Interviewer: How does the starting nanobody sit on its target, a DUF59 domain-containing protein from Lactobacillales?

The target sequence is: MSDSLNELPTEQQIMNERILEQLELVIDPELGIDIVNLGLVYQVEYREQNIAYVLMTLTTPACPLADIIFDEVDKAVKSLEEVDEVELELSFYPPWQPDRMSRYARIALGFSG

The starting design is: QVQLVESGGGVVQTGDSLMLSCTVSGHTSGIEAYGWFRQTPRKQREFVAAIRSKLRITIYGNSVKGRFTVSRDNAKNMVYLRMNSLKPEDTAVYFCAVSDKFYPRPVPPSLWDYWGQGTQVTVSS

This is the structural model for those sequences.
Amino acid sequence: MSDSLNELPTEQQIMNERILEQLELVIDPELGIDIVNLGLVYQVEYREQNIAYVLMTLTTPACPLADIIFDEVDKAVKSLEEVDEVELELSFYPPWQPDRMSRYARIALGFSG
Amino acid sequence: QVQLVESGGGVVQTGDSLMLSCTVSGHTSGIEAYGWFRQTPRKQREFVAAIRSKLRITIYGNSVKGRFTVSRDNAKNMVYLRMNSLKPEDTAVYFCAVSDKFYPRPVPPSLWDYWGQGTQVTVSS
């Protein structure tokens, strides 16, 4: 019985985690917290043809600094040798809420959390 | 001046896939966003999808999310809309459009600068 193989992460899972780690380098310039801890990243997926898919939102649809965030996402994820292109999909459903922030982010921003 | 020409429309059955194309020509250096809208006789133009010129940043209308994919071929100045799992409700005239700004959200048709003439998609039940 080969139970040990069922406990190992797949190549997909390894790459998804590495993409998330790169996204932790992307700082929201207004809040000073990375977009992962802010709860802005809904999904990542390493796909065929070395494409990294990122589903994310913004704290407000009218964010004037969104282009900075987009450029930094592209740059951070493409730093992985295994990623040739980033497909970033923006979604405002479900709408972002402050409870999506990690405890670290809530404490850093002065929430009692 | 920018010219847009859609193609790929037609009559298909429920559940089918279809790919629309839009050829963009003329003075294209200022384009920041490419988009698809659709219109039925009883409704205003509905936002379908948009893609940013510079990066592969996409936005979809809720009614098409997960079923439609917008993409670009930058070298050919082409924009595509792949439509999967088509429903009779997707029946409409589909328009491509361009803007000198990319908005990170669905925005009304009035914020788009140049439009194609449209291509009909009809989905039979």
């Amino acid at each position: 019985m080969s139970d040990s193989l069922n406990e190992l992460p797949t190549e997909q899972q390894i790459m998804n985690e590495r993409i998330l780690e790169q996204l932790e380098l992307v700082i929201d310039p207004e809040l000073g917290i990375d977009i992962v801890n802010l709860g802005l990243v809904y999904q990542v997926e390493y796909r065929e043809q070395n494409i990294a898919y990122v589903l994310m939102t913004l704290t407000t649809p009218a964010c004037p600094l969104a282009d900075i965030i987009f450029d930094e996402v592209d740059k951070a994820v493409k730093s992985l040798e295994e990623v040739d292109e980033v497909e970033l999909e923006l979604s405002f459903y479900p709408p972002w809420q402050p409870d999506r922030m990690s405890r670290y982010a809530r404490i850093a921003l002065g929430f009692s959390g | 001046q920018v010219q847009l020409v859609e193609s790929g429309g037609g009559v298909v059955q429920t559940g089918d896939s279809l790919m629309l194309s839009c050829t963009v020509s003329g003075h294209t250096s200022g384009i920041e966003a490419y988009g698809w809208f659709r219109q039925t006789p009883r409704k205003q133009r509905e936002f379908v999808a948009a893609i940013r010129s510079k990066l592969r940043i996409t936005i979809y209308g809720n009614s098409v999310k997960g079923r439609f994919t917008v993409s670009r071929d930058n070298a050919k100045n082409m924009v595509y809309l792949r439509m999967n799992s088509l429903k009779p409700e997707d029946t409409a005239v589909y328009f491509c459009a361009v803007s000198d700004k990319f908005y990170p959200r669905p925005v009304p048709p009035s914020l788009w600068d140049y439009w194609g003439q449209g291509t009909q998609v009809t989905v039979s039940s």

Designer: Mostly through CDR2, numbering sequentially along each chain. The backbone of binder Arg56 and Thr58 hydrogen-bonds to a target strand at Leu88 and Leu90. Binder Leu55, Ile57 and Phe102 gather around Phe70 on a target helix, while the CDR3 residues Pro104 and Arg105 reach loop residues Leu58 and Pro61. All these structures and binding outcomes are model predictions, and experiments might disagree.

Interviewer: What happens in the first trial, Ile59Leu with Phe102Tyr?

Designer: Ile59 in CDR2 touches target Leu90, and Phe102 in CDR3 touches Phe70 and Leu90. Predicted affinity falls. The variant has no reliable placement, so its contacts are unknown. Either the altered branching or the added hydroxyl could disturb this hydrophobic patch.

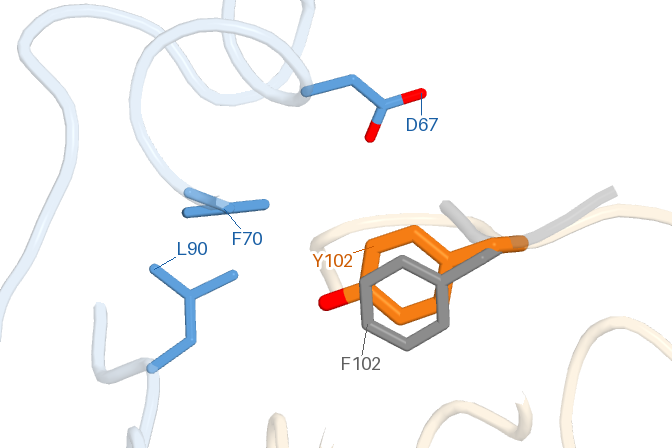
Phe102Tyr near target Asp67, Phe70 and Leu90, with the old side chain gray, the new one orange and target residues blue. The close-ups each come from a single predicted structure, whose polar contacts are dashed; the discussion ignores those that don't recur across predictions.

Interviewer: And Ile57Val with Thr58Arg?

Designer: Ile57 lies against target Phe70, Leu88 and Leu90, while Thr58 pairs with the strand. This variant is predicted to bind more weakly, and its position is uncertain. Valine may underfill the patch, or arginine may fit the strand poorly.

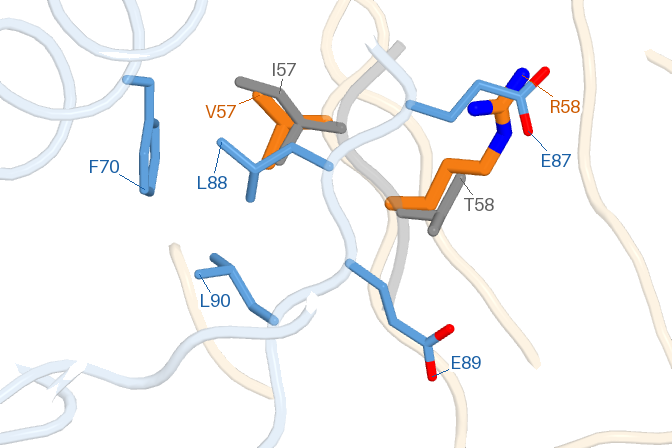
Ile57Val and Thr58Arg near target Phe70 and the strand from Glu87 to Leu90.

Interviewer: What about Leu55Asp with Arg56Met?

Designer: Leu55 touches target Phe70 and Asp74, and Arg56 forms a salt bridge with Glu87. The result is a poorer predicted binder, without a dependable binding geometry. Aspartate could be repelled by the acidic helix, and methionine cannot form the salt bridge. Their effects can't be separated, and the starting design remains the parent sequence.

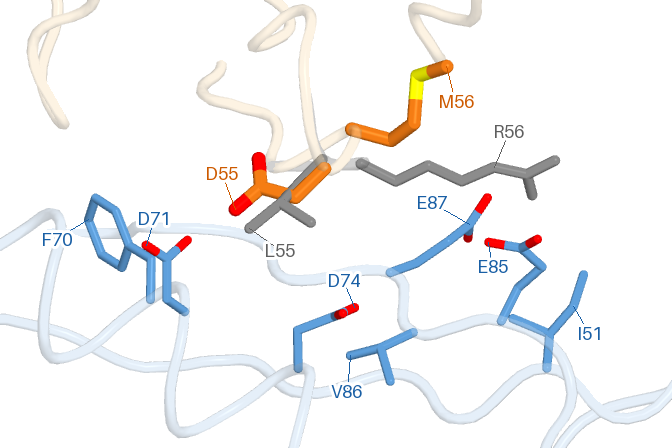
Leu55Asp and Arg56Met, overlaid on the earlier pose, near target Phe70, Asp71, Asp74 and Glu87.

Interviewer: What does Arg56Tyr do alone?

Designer: It replaces the arginine that both rests against and salt-bridges target Glu87. Predicted affinity rises, and this becomes the parent sequence. Tyr56 keeps the Glu87 contact and the backbone bond to Leu88, while binder Leu55 gains target Asp71. A flat ring may cover the strand well enough to outweigh the lost charge pair.

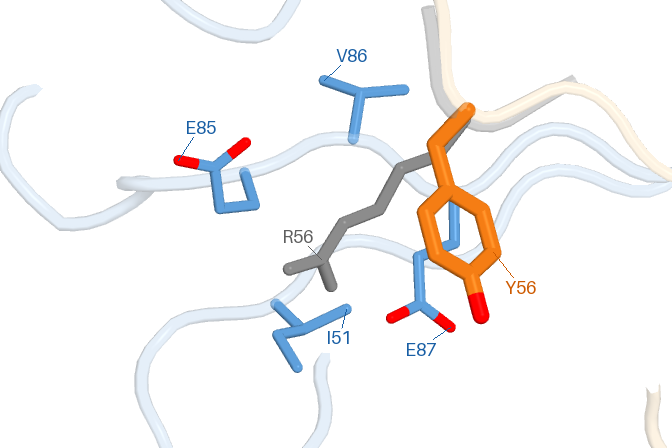
Arg56Tyr near target Ile51, Glu85, Val86 and Glu87.

Interviewer: How does Leu55Gln with Ile57Leu fare?

Designer: Both original residues touch target Phe70, with Leu55 also meeting Asp71 and Asp74, and Ile57 meeting Leu88 and Leu90. The variant is predicted to bind far worse and cannot be placed reliably. Glutamine adds polarity and leucine shifts a branch, either of which might spoil the fit around Phe70.

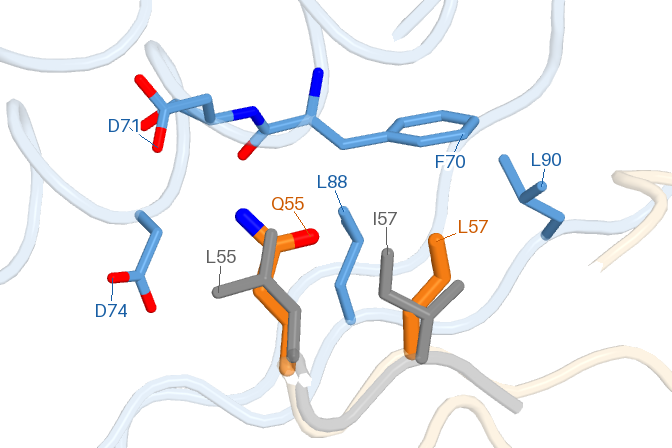
Leu55Gln and Ile57Leu near target Phe70, Asp71, Asp74, Leu88 and Leu90.

Interviewer: And Ile57Tyr with Thr58Asn?

Designer: These replace the isoleucine between the target's helix and strand, and the threonine bonded to Leu88 and Leu90. Predicted affinity falls sharply, with no trustworthy arrangement emerging. Tyrosine may be too bulky here, and asparagine generally favors strands less than threonine does.

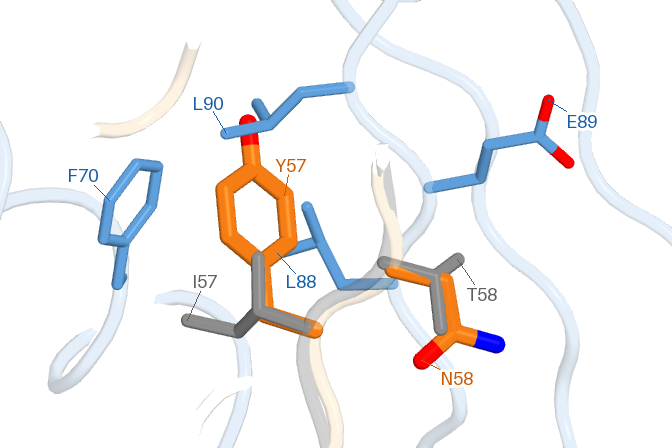
Ile57Tyr and Thr58Asn, overlaid on the earlier pose, near target Phe70, Leu88, Glu89 and Leu90.

Interviewer: What comes of Arg52Ser with Leu55Lys?

Designer: Arg52 in CDR2 forms a salt bridge with target Asp67, and Leu55 lies along the same helix. Predicted affinity is about unchanged, so the parent sequence stays. Ser52 has no lasting contact, while Lys55 keeps leucine's contacts and adds a salt bridge to Asp71. The effects could cancel, or both could be small.

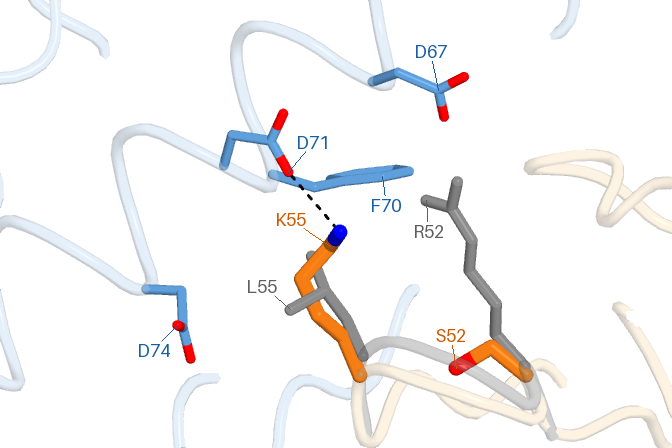
Arg52Ser and Leu55Lys near target Asp67, Phe70, Asp71 and Asp74.

Interviewer: What about Tyr56Lys?

Designer: Tyr56 rests on target Glu87 and bonds through its backbone to Leu88. With lysine, the design is predicted to bind more weakly. Both contacts persist, but no salt bridge appears. This suggests that the ring's surface is worth more here than a positive charge.

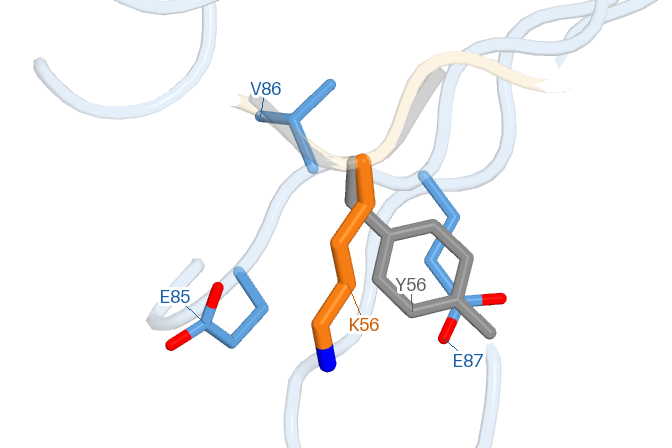
Tyr56Lys near target Glu85, Val86 and Glu87.

Interviewer: And Leu55His with Tyr56Trp?

Designer: Leu55 meets target Phe70, Asp71 and Asp74, and Tyr56 covers Glu87. Together, the substitutions give a poorer predicted binder. His55 hydrogen-bonds to the aspartates but loses Phe70, while Trp56 keeps tyrosine's contacts and adds target Ile51. Losing Phe70 may be the cost, though the larger ring could also be responsible.

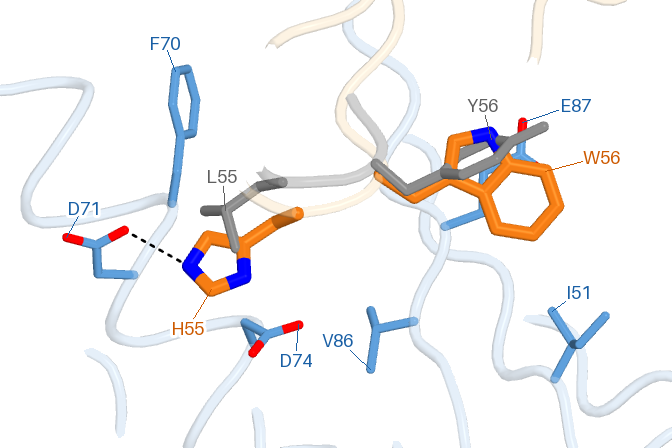
Leu55His and Tyr56Trp near target Ile51, Phe70, Asp71, Asp74 and Glu87.

Interviewer: Over in CDR3, what does Arg105Asp do?

Designer: In the parent sequence, Arg105 touches target loop residues Pro61 and Phe92. The variant is predicted to bind more tightly and is carried forward. Asp105 touches only Pro61, binder Ile57 loses target Leu90, and binder Pro104 loses target Phe70. A short polar side chain may suit this spot, but the contacts don't explain the gain.

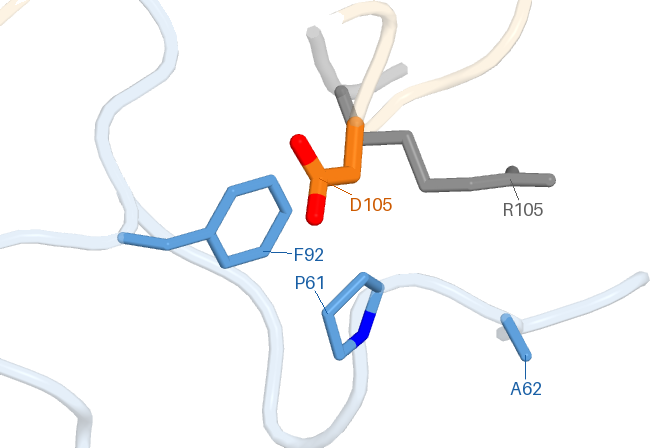
Arg105Asp near target Pro61, Ala62 and Phe92.

Interviewer: And Asp105Phe at that same position?

Designer: It swaps the aspartate beside target Pro61 for a hydrophobic ring. Predicted affinity falls steeply. Phe105 touches Pro61 and Ala62, and the contacts of Ile57 with Leu90 and Pro104 with Phe70 return. Extra contacts evidently needn't help, and they leave this loss unexplained.

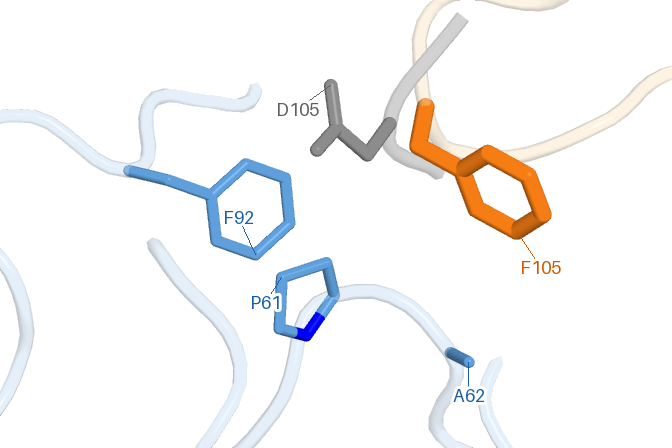
Asp105Phe near target Pro61, Ala62 and Phe92.

Interviewer: How about Tyr56Leu with Ile57Phe?

Designer: Tyr56 lies on target Glu87, and Ile57 now touches Phe70 and Leu88. This is a much poorer predicted binder, whose placement is unresolved. Removing the ring at 56 may lose useful surface, while adding one at 57 may crowd Phe70.

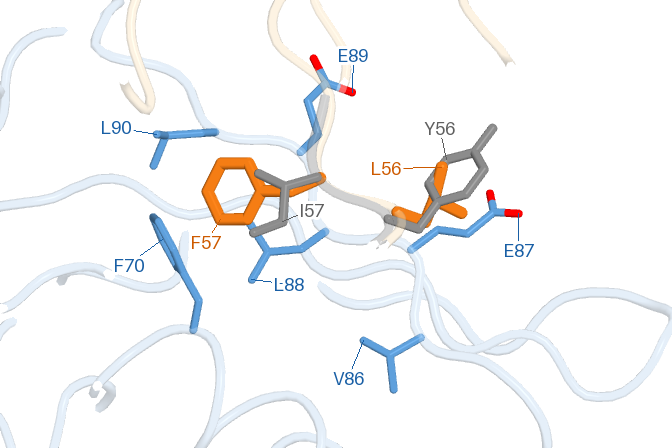
Tyr56Leu and Ile57Phe, overlaid on the earlier pose, near target Phe70 and the strand from Val86 to Leu90.

Interviewer: What does Phe102Tyr do by itself?

Designer: Phe102 now touches only target Phe70. Predicted binding stays about level, and the parent sequence is kept. Tyr102 holds the same contact, so the hydroxyl seems tolerated. That points toward Ile59Leu as the trouble in the first trial, although the surrounding sequence has since changed.

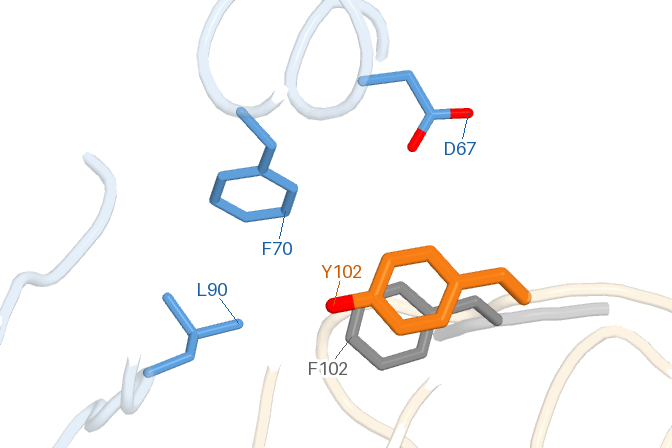
Phe102Tyr near target Asp67, Phe70 and Leu90.

Interviewer: What happens with Gly30Ser and Ser53Thr?

Designer: Neither Gly30 in CDR1 nor Ser53 in CDR2 touches the target consistently. The pair is predicted to bind better, and both enter the parent sequence. The new residues also lack steady contacts, so the interface offers no explanation. They might restrain the binder's loops, but neither can be credited individually.

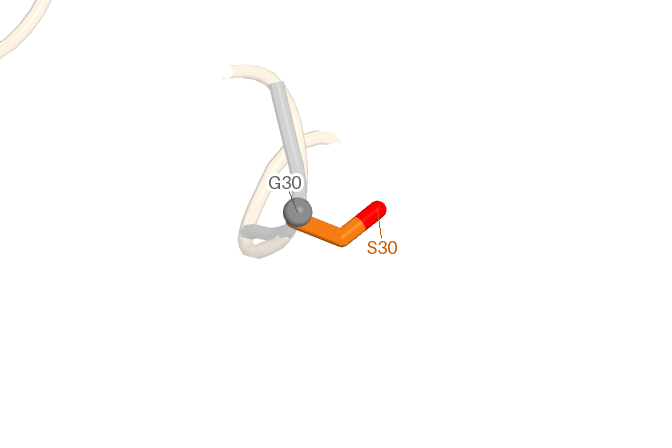
Gly30Ser, with no target residue close enough to be drawn.

Interviewer: And Leu55Arg?

Designer: Leu55 still lies against target Phe70, Asp71 and Asp74. Predicted affinity falls. Arg55 forms a salt bridge with Asp71 but gives up leucine's close fit. The earlier lysine keeps that fit in a variant that holds level, so staying against Phe70 seems more important than pairing charges.

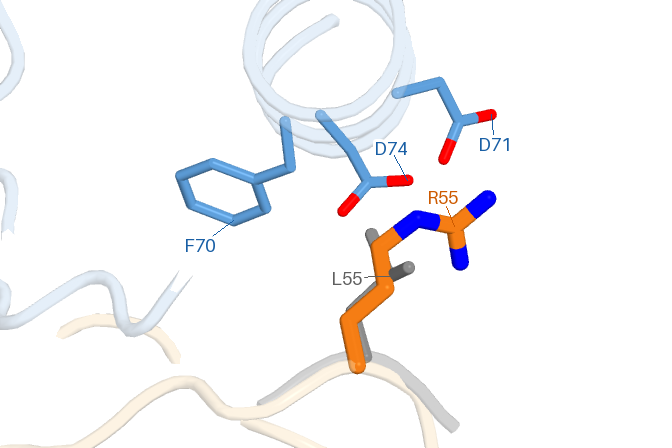
Leu55Arg near target Phe70, Asp71 and Asp74.

Interviewer: What about Arg52Ser with Thr58Val?

Designer: Arg52 has its salt bridge to target Asp67, and Thr58 its backbone bonds to Leu88 and Leu90. This variant is a better predicted binder and becomes the parent sequence. Ser52 makes no steady contact, while Val58 keeps the backbone bonds and also touches Glu89. Valine's preference for strands may help, though neither substitution is tried alone.

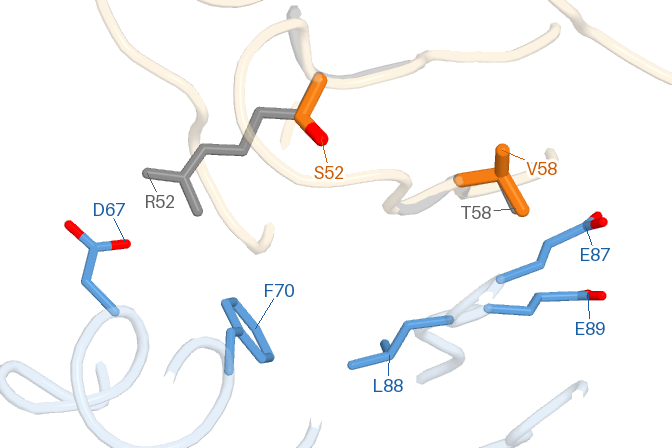
Arg52Ser and Thr58Val near target Asp67, Phe70, Glu87, Leu88 and Glu89.

Interviewer: How does Asp105Phe fare in this parent sequence?

Designer: Asp105 still touches target Pro61. The variant is predicted to bind far more weakly. Phe105 keeps that contact, and again Ile57 regains target Leu90 and Pro104 regains target Phe70. The repeat suggests that the ring suits this position poorly, for reasons the contacts don't reveal.

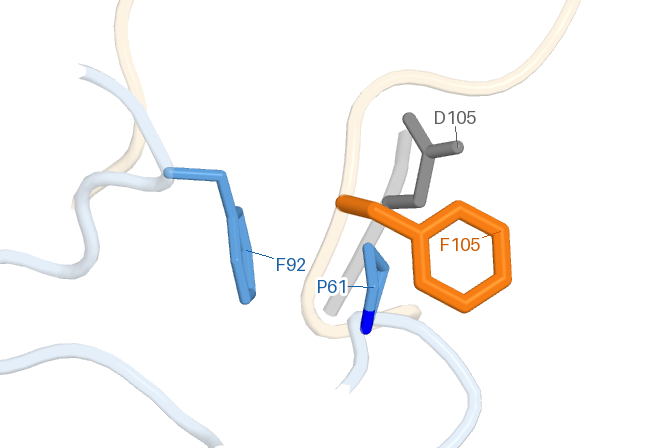
Asp105Phe near target Pro61 and Phe92.

Interviewer: And Ile57Phe with Asp105Trp?

Designer: Ile57 touches target Phe70 and Leu88, and Asp105 touches Pro61. Predicted affinity falls a long way, and the binder has no well-defined position. Either ring could be responsible, since aromatic residues at both positions also appear in earlier large predicted losses.

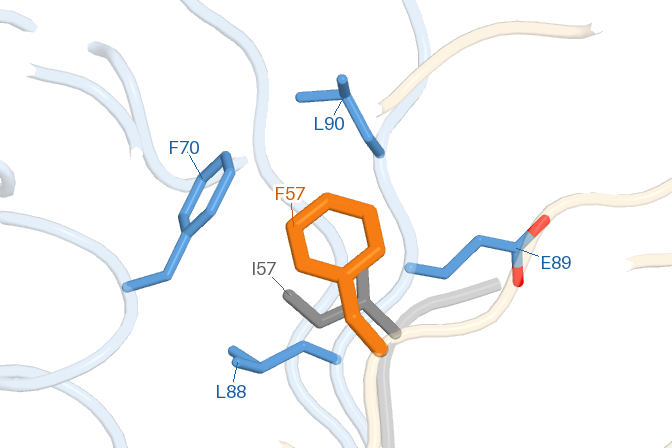
Ile57Phe near target Phe70, Leu88, Glu89 and Leu90.

Interviewer: Which design comes out best overall?

Designer: The one carrying Gly30Ser, Arg52Ser, Ser53Thr, Arg56Tyr, Thr58Val and Arg105Asp. It is predicted to bind far better than the starting design, and its interface is modelled with confidence.

Its sequence is: QVQLVESGGGVVQTGDSLMLSCTVSGHTSSIEAYGWFRQTPRKQREFVAAISTKLYIVIYGNSVKGRFTVSRDNAKNMVYLRMNSLKPEDTAVYFCAVSDKFYPDPVPPSLWDYWGQGTQVTVSS

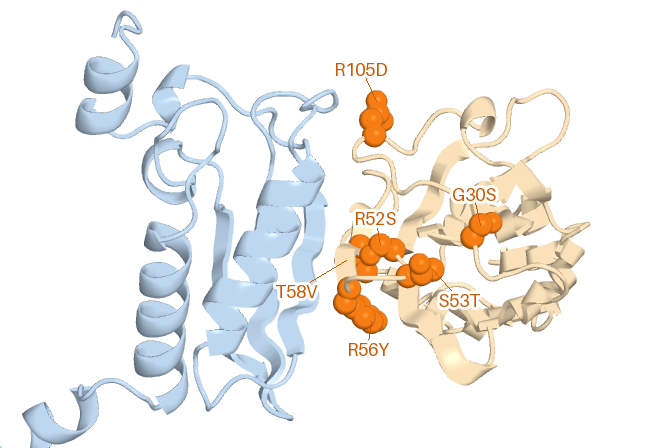
The final complex, with the target pale blue, the binder pale orange and side chains that differ from the start as orange spheres.

Interviewer: So what does this target want from a binder?

Designer: The predictions favor a CDR2 whose backbone pairs with target Leu88 and Leu90, with compact hydrophobic side chains alongside. That means Leu55 and Ile57 against target Phe70, and Ile59 against Leu90. Tyrosine at binder position 56 is preferred over arginine or lysine, despite the neighboring target Glu87. Valine suits 58, at least alongside Ser52. Framework residues Tyr60, Asn62 and Lys65 extend the interface to target Glu89, Tyr93 and Ser91, respectively, though no trial varies them.

In CDR3, Pro104 meets target Leu58, and the predictions favor a short, acidic Asp105 beside target Pro61. They disfavor large rings at 105 and substitutions at 55 that lose Phe70. Every variant that replaces Ile57 is also predicted to bind worse, though each carries another substitution. For all its acidic residues, this surface appears to reward a close fit more than salt bridges.